# A minibinder for a bacterial polymerase nucleotidyl transferase domain-containing protein

Target sequence: MSGMVEETVIGAVKRYLAGLPAFGIHASRAVLFGSYAQGQADEWSDIALVVIAPEFDGPRELTVVEKLWLATASADNRIEPIPCGEWEW

Starting binder: LKKLLDKLYDILVKKFSKIILKIYLRKLKKAASGDMYIIDAKNLDKIEIKNLAKNPKAYKRRENAMKRGALSLGKIFARRIVDEVDKALN

The predicted pose of the binder on its target:
Amino acid sequence: MSGMVEETVIGAVKRYLAGLPAFGIHASRAVLFGSYAQGQADEWSDIALVVIAPEFDGPRELTVVEKLWLATASADNRIEPIPCGEWEW
Amino acid sequence: LKKLLDKLYDILVKKFSKIILKIYLRKLKKAASGDMYIIDAKNLDKIEIKNLAKNPKAYKRRENAMKRGALSLGKIFARRIVDEVDKALN
Repeated sequence: MSGMVEETVIGAVKRYLAGLPAFGIHASRAVLFGSYAQGQADEWSDIALVVIAPEFDGPRELTVVEKLWLATASADNRIEPIPCGEWEW
Repeated sequence: LKKLLDKLYDILVKKFSKIILKIYLRKLKKAASGDMYIIDAKNLDKIEIKNLAKNPKAYKRRENAMKRGALSLGKIFARRIVDEVDKALN
């Protein structure tokens, strides 16, 4: 009986994750948390999303992190991605 | 001039990273009392719901991931500003 996340938010996250390979990012998992995950979001809230991918392990190229943010434009600009390596989560 | 710009970059990285980290940790602390939704990026219909408030080791790992994420974004902001200052001075 949990699951207070709206379907439209989940849909936006799915579109975003599906688009990441075109930016060279091969995520294994993503973690939705924050106000949207808690059902406490308003129109000004971001969609806080940890993106777990091997491209973020060890030293990172900043261009890859920039691409992680660029990919939000094709899906939903409310998404605020946080890069996380496969071995960090 | 290069030495000054490198110094400015370091100061801005530290400053931005601290601010961003505070924001990330506030969000993580708020989420620690509720559910997180874990989405399999290779099977988008596979979503797990977990409450991580009861696992202190997992919380510490999440804090460390937030630190690295905040540093990455702080560097992006710092580089952008330093490049604009360099451009204006040249």

All structures and binding outcomes here were computed, and none was tested by experiment.

## The first strand and its neighbours

The first variant was D35->N/M36->I. In the binder's first strand, D35 made a backbone hydrogen bond to target Q38, and M36 lay against target V31, F33 and W89. The pair was predicted to make a tighter binder and became the running best. N35 kept the bond, while I36 kept V31 and F33 but lost W89. Isoleucine favors strands, which may have helped, although the contacts did not explain the gain.

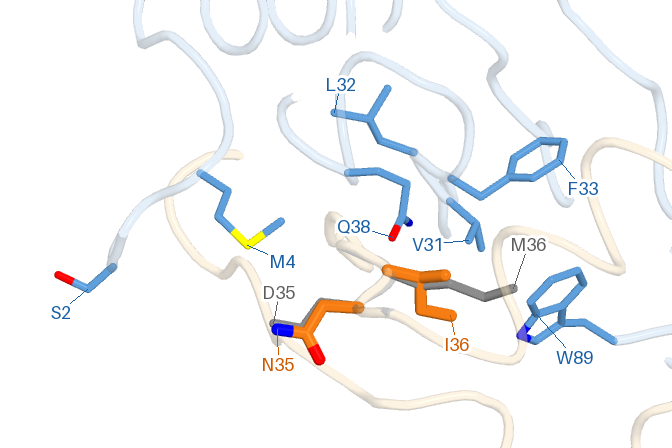
D35->N/M36->I near target V31, F33, Q38 and W89, with old side chains gray, new ones orange and target residues blue. These views use one predicted model apiece and draw its polar contacts as dashes; the discussion ignores those that don't recur across predictions.

K27->H/L28->Q altered the first helix, where K27 touched target F33 and formed a salt bridge with target D46, and L28 grazed F33. The predicted consequence for complex formation was a loss against the running best. H27 met target A48 and hydrogen-bonded to target E80, while Q28 remained marginal. Giving up a positive charge beside acidic residues was a plausible cost.

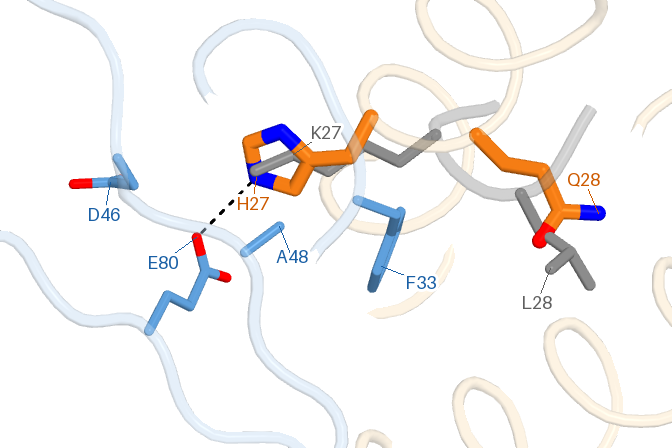
K27->H/L28->Q beside target F33, D46, A48 and E80.

K42->Y/D45->M changed the loop after the strand. K42 barely reached target A27 and S28, whereas D45 paired with target K14. Carrying these swaps, the binder was predicted to be impaired relative to the running best. Y42 rested on S28, but M45 could not form the salt bridge, perhaps losing more than the ring added.

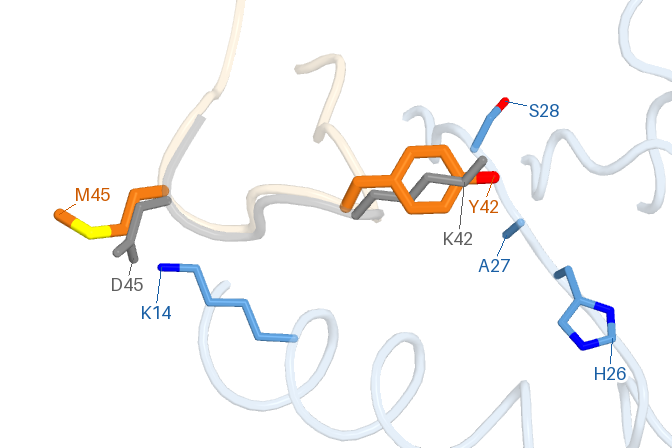
K42->Y/D45->M with target K14, A27 and S28.

## The second helix

R61->E/R68->A replaced two binder arginines. R61 hydrogen-bonded to the backbone of target W89. R68 bonded to the backbone of target F56 and G58, lay along target R60 and formed a salt bridge with target E88. The variant showed greatly reduced predicted binding. E61 scarcely met W89, and A68 only touched E88. Both sets of polar anchors had gone, which probably outweighed any relief of repulsion from R60.

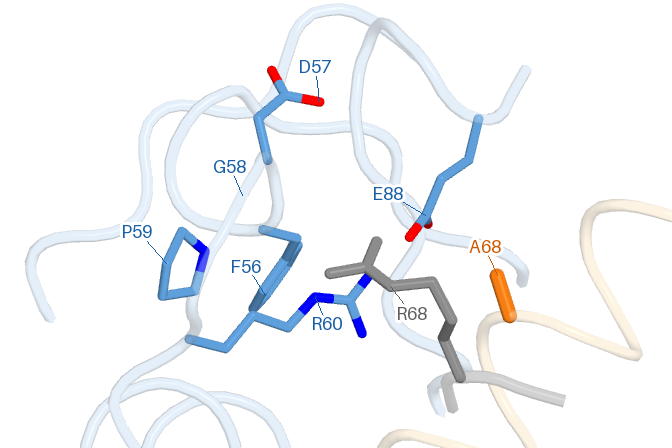
R68->A opposite target F56, G58, R60 and E88.

R61->I/I76->Y changed the same hydrogen-bonding arginine together with I76, which nestled among target L62, V65 and E66. The model estimated that the pair sharply diminished binding. I61 touched W89 without the bond, and Y76 retained only E66. Losing the R61 bond was common to this variant and the previous one, but a poorly fitting ring at 76 could also have contributed.

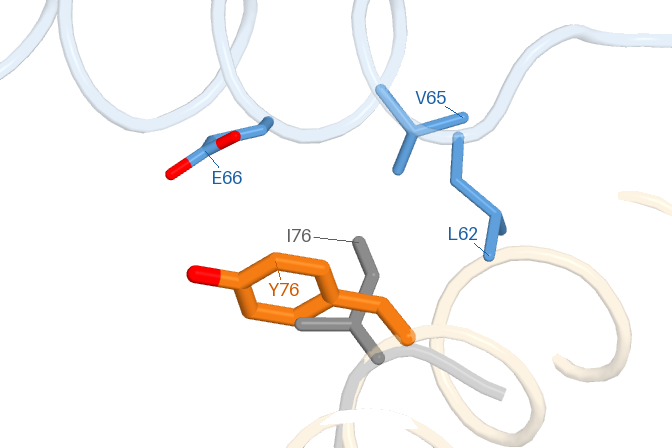
I76->Y against target L62, V65 and E66.

## The strand pairing and its flanks

In Y37->L/D45->N, the original Y37 contacted target V5 and A37 and paired its backbone with target L32, while D45 held target K14. Applied to the running best, the swaps were predicted to be neutral and were not kept. L37 preserved the pairing and packed against L32, and N45 hydrogen-bonded to K14. Each replacement apparently did enough of its predecessor's job.

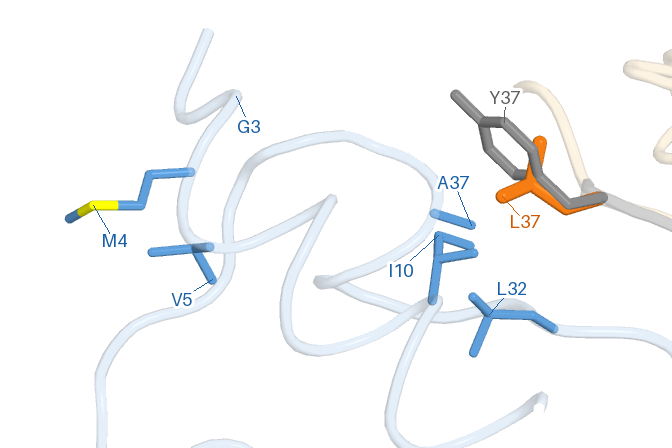
Y37->L among target V5, L32 and A37.

G34->V/I39->E changed a loop glycine that brushed target Q38 and a strand isoleucine that sat on target V13 and L17, its backbone paired with target A30. The swaps likely made a much looser binder. The pose shifted, leaving E39 only faintly against target S28 and R29, and V34 against target L32 and F33. A carboxylate was presumably ill suited to the hydrophobic site, though valine may also have strained the loop.

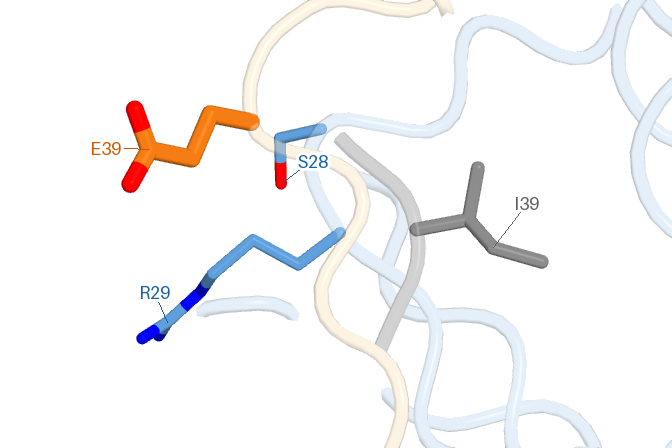
I39->E near target S28 and R29, with the old binder laid onto the new pose.

K27->W/I39->F put aromatic rings in place of the lysine paired with target D46 and the isoleucine on target V13 and L17. The computed effect on complex formation was a loss. W27 spread over target F33, A48, E80 and I82, and F39 additionally reached target I10 and L32. However, the salt bridge vanished, and binder I36 and I38 lost contacts. The added bulk may have disturbed neighbouring packing.

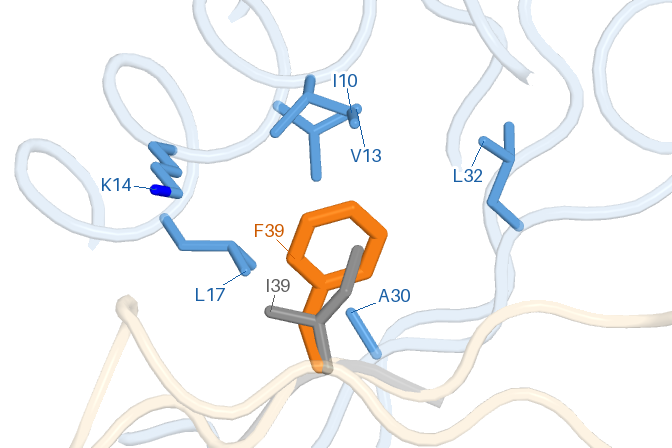
I39->F among target I10, V13, L17, A30 and L32.

I39->V/G69->Y shortened that same isoleucine and enlarged a second-helix glycine that barely met target R60 and P83. With these swaps, predicted binding was severely impaired. V39 kept its backbone pairing and L17 but lost V13. Y69 contacted target V65, W69, I82 and P83 and made new hydrogen bonds, yet binder contacts elsewhere disappeared. The ring may have wedged into a space where the helix needed to lie close.

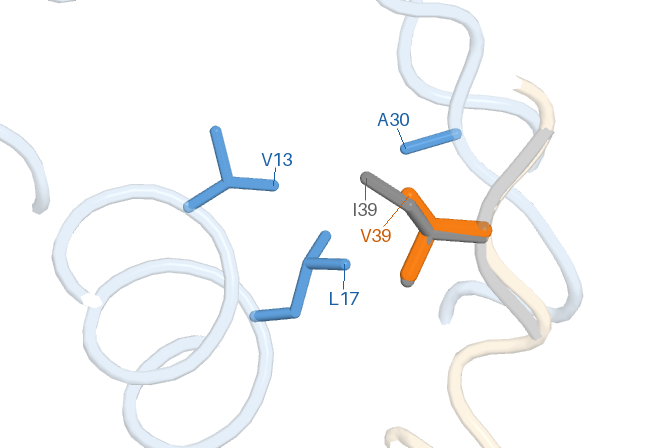
I39->V with target V13, L17 and A30.

## The loop and the helical faces

L44->P/S72->D replaced a loop leucine lying on target K14 and L17 and a second-helix serine touching target V65. This variant showed reduced binding in the prediction. D72 gained a salt bridge with target R60, but P44 lost L17, as did binder I39. Proline may have reshaped the loop and uncovered that hydrophobic patch.

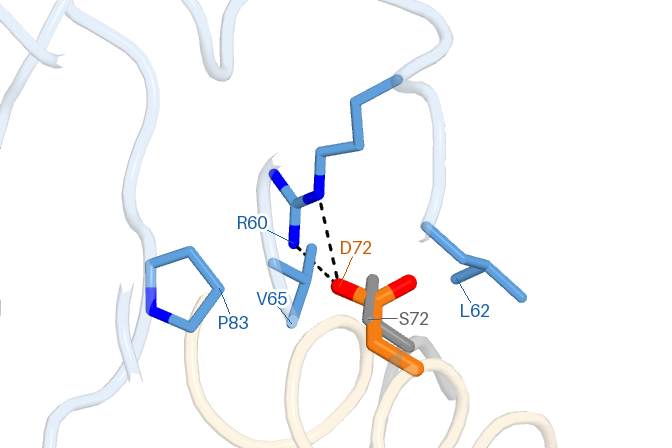
S72->D beside target R60, L62 and V65.

In Y24->V/K42->Y, the original Y24 rested on target I82, and K42 skimmed target A27 and S28. The model estimated diminished binding. V24 touched target F33 and I82, and Y42 again met S28, while binder A31 lost F33 and I39 lost target V13. Both variants containing Y42 had fallen behind, but neither separated it from its partner swap.

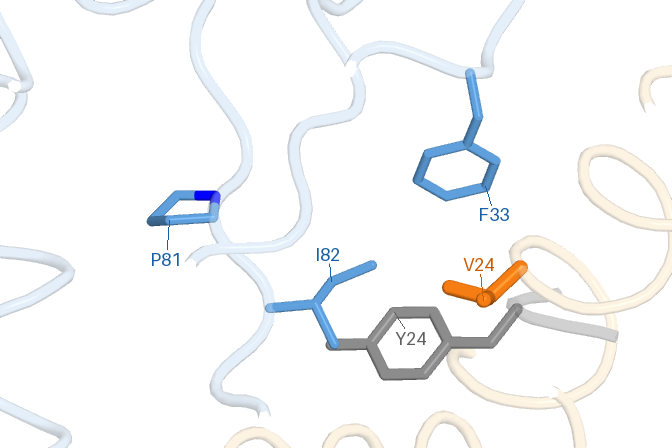
Y24->V near target F33 and I82.

L21->E/R62->I combined a first-helix position without steady target contact and a second-helix arginine that leaned on target W89. The pair was predicted to be beneficial and became the running best. E21 still made no lasting contact, whereas I62 packed against target F33, V50 and W89. Binder K27 left F33 and gained a salt bridge with target E80. A branched hydrocarbon probably suited the nonpolar patch better than arginine, although an indirect contribution from E21 remained possible.

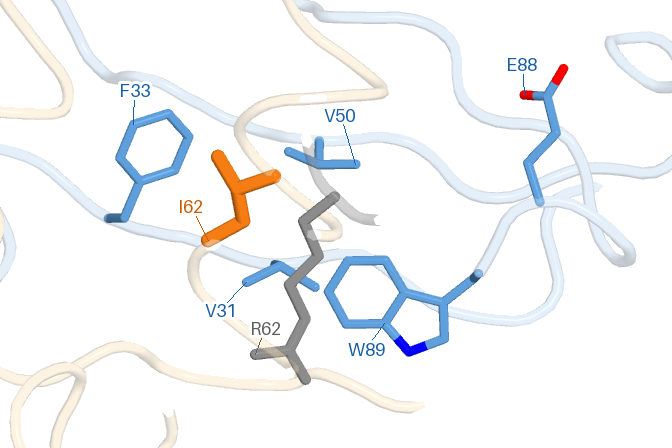
R62->I among target F33, V50 and W89.

K30->Q/S72->Y changed a lysine that grazed target Q38 and the serine on target V65, which now also hydrogen-bonded to target R60. The swaps likely left the binder neither tighter nor looser than the running best, which was retained. Q30 stayed peripheral, and Y72 traded the bond for contact with target L62, perhaps an even exchange.

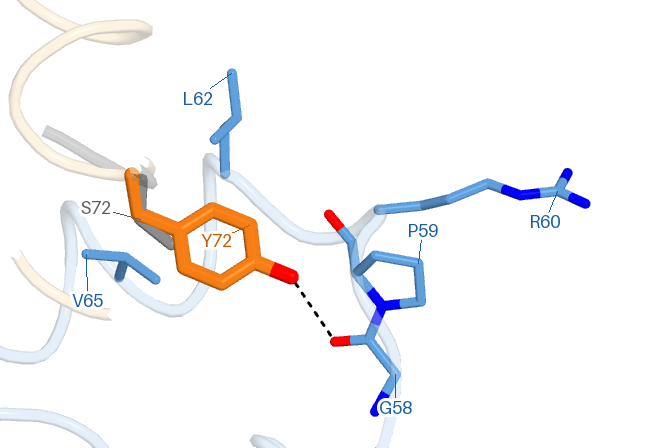
S72->Y with target R60, L62 and V65.

## Around the edges of the strand

In L28->F/N35->R, the original L28 lay on target F33, while N35 by now only brushed target S2, L32, F33 and A37. Predictions showed no real difference in complex formation, and the pair was set aside. F28 stayed on F33, and R35 hydrogen-bonded to the backbone of target G3. A bond to this probably flexible chain end may have been worth little.

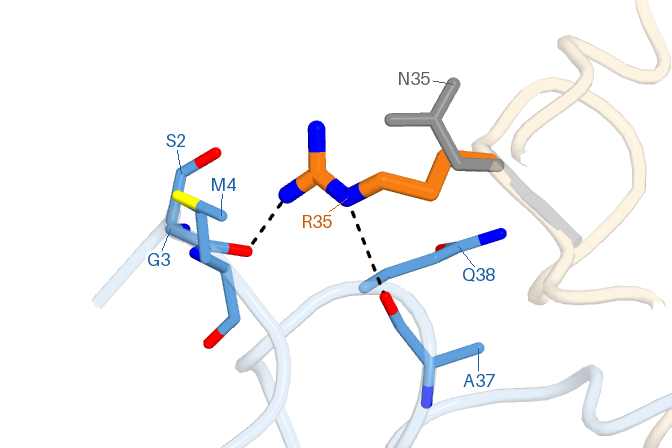
N35->R near target S2, G3 and M4.

A32->N/D40->H altered an alanine with no steady target contact and an aspartate that barely reached target S28. Carrying both, the binder was essentially unchanged in predicted binding, so neither was adopted. N32 remained unengaged, and H40 met target R29 while binder A41 lost target A27. These small changes may have cancelled.

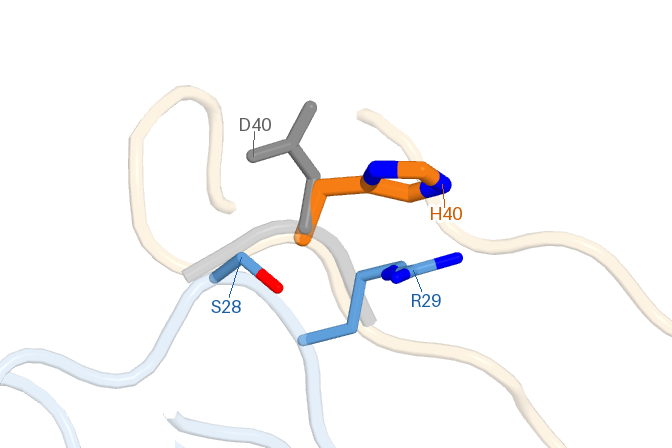
D40->H beside target S28 and R29.

N35->K/G69->P replaced the lightly engaged asparagine and the glycine near target R60 and P83. The variant showed greatly reduced modelled binding. K35 stayed marginal and P69 touched target I82 and P83, but binder I62 lost target V50 and binder M66 lost I82. Since arginine had been tolerated at 35, suspicion fell on the proline, which could distort the helix and, like tyrosine, crowd the space glycine left open.

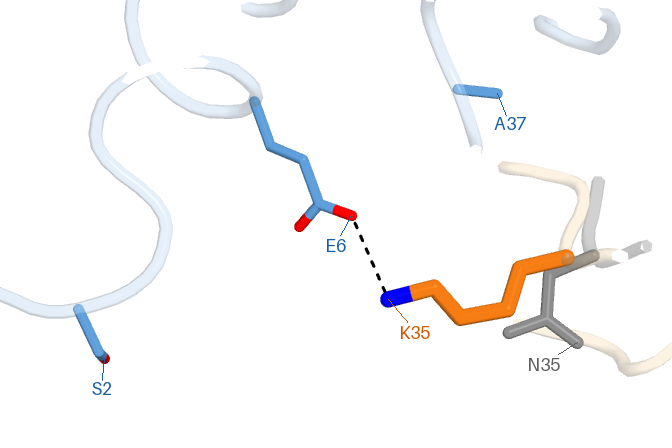
N35->K near target S2, E6 and A37.

I36->M/S72->A restored the original methionine where I36 contacted target V31 and F33, and trimmed the serine that met target R60 and V65. The model estimated no appreciable change, and the running best stood. M36 kept only V31, and A72 only V65. The bond to R60 thus seemed dispensable, and the first variant's gain could not confidently be credited to isoleucine.

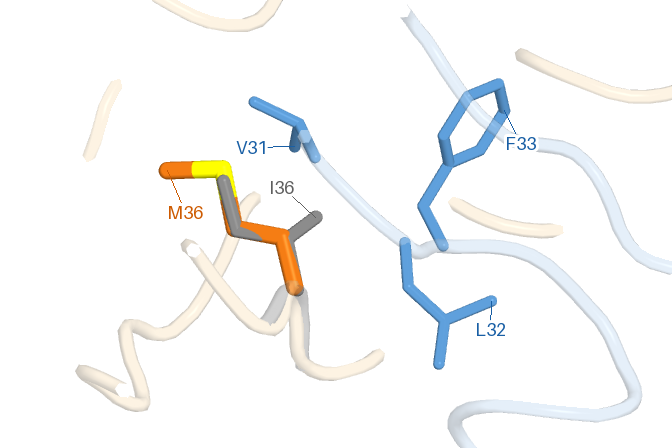
I36->M with target V31, L32 and F33.

D40->Q/L73->S changed the aspartate skimming target S28 and a second-helix leucine resting on target W69. The swaps were predicted to be neutral and were not carried forward. Q40 reached target R29, while S73 nearly let go of W69. Either that leucine contributed little, or gains elsewhere, including binder Y24 returning to target I82, offset its loss.

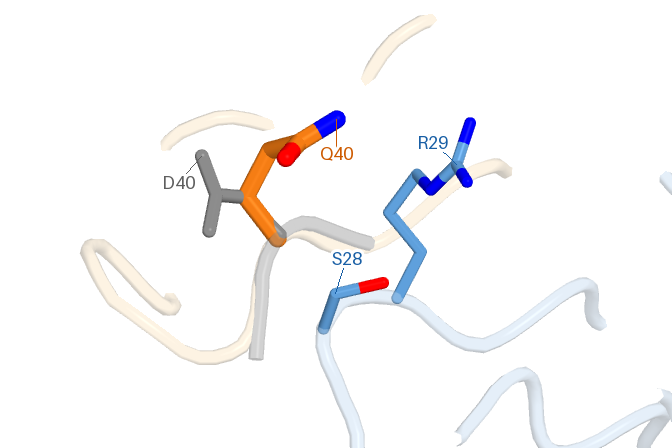
D40->Q beside target S28 and R29.

## What the target asked of a binder

The best design overall carried L21->E/D35->N/M36->I/R62->I. It had a confidently modelled interface and was predicted to bind far better than the starting design.

Final binder: LKKLLDKLYDILVKKFSKIIEKIYLRKLKKAASGNIYIIDAKNLDKIEIKNLAKNPKAYKRIENAMKRGALSLGKIFARRIVDEVDKALN

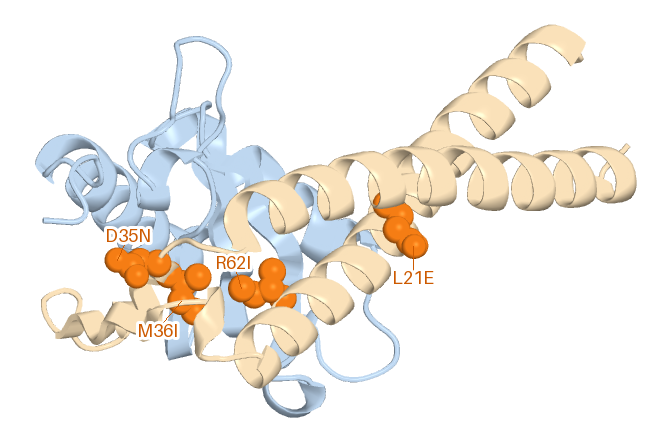
The final complex, with the target pale blue, the binder pale orange and side chains differing from the start as orange spheres.

The predictions favored a binder strand paired with the backbone of target A30 and L32, supported by well-fitting hydrophobic side chains. These included isoleucine at binder position 39 and leucine at 44 over target V13 and L17, isoleucine at 62 against target F33, V50 and W89, and isoleucine at 76 on target L62 and V65.

Around this core, they favored lysine at binder position 27 for target D46 and E80, aspartate or asparagine at 45 for target K14, and arginines at 61 and 68 for the target's backbone and E88. Binder positions 36 and 37 accepted other hydrophobic residues, while 30, 32, 40, 72 and 73 tolerated some variation.

The largest predicted losses accompanied replacing binder G69 or R61, or putting a charge at 39. Proline at 44 and aromatic rings at 27, 39, 42 or 76 also appeared only in losing variants. Because swaps came in pairs, these assignments remained inferences, but overall the predictions favored a close fit and intact polar anchors over added bulk.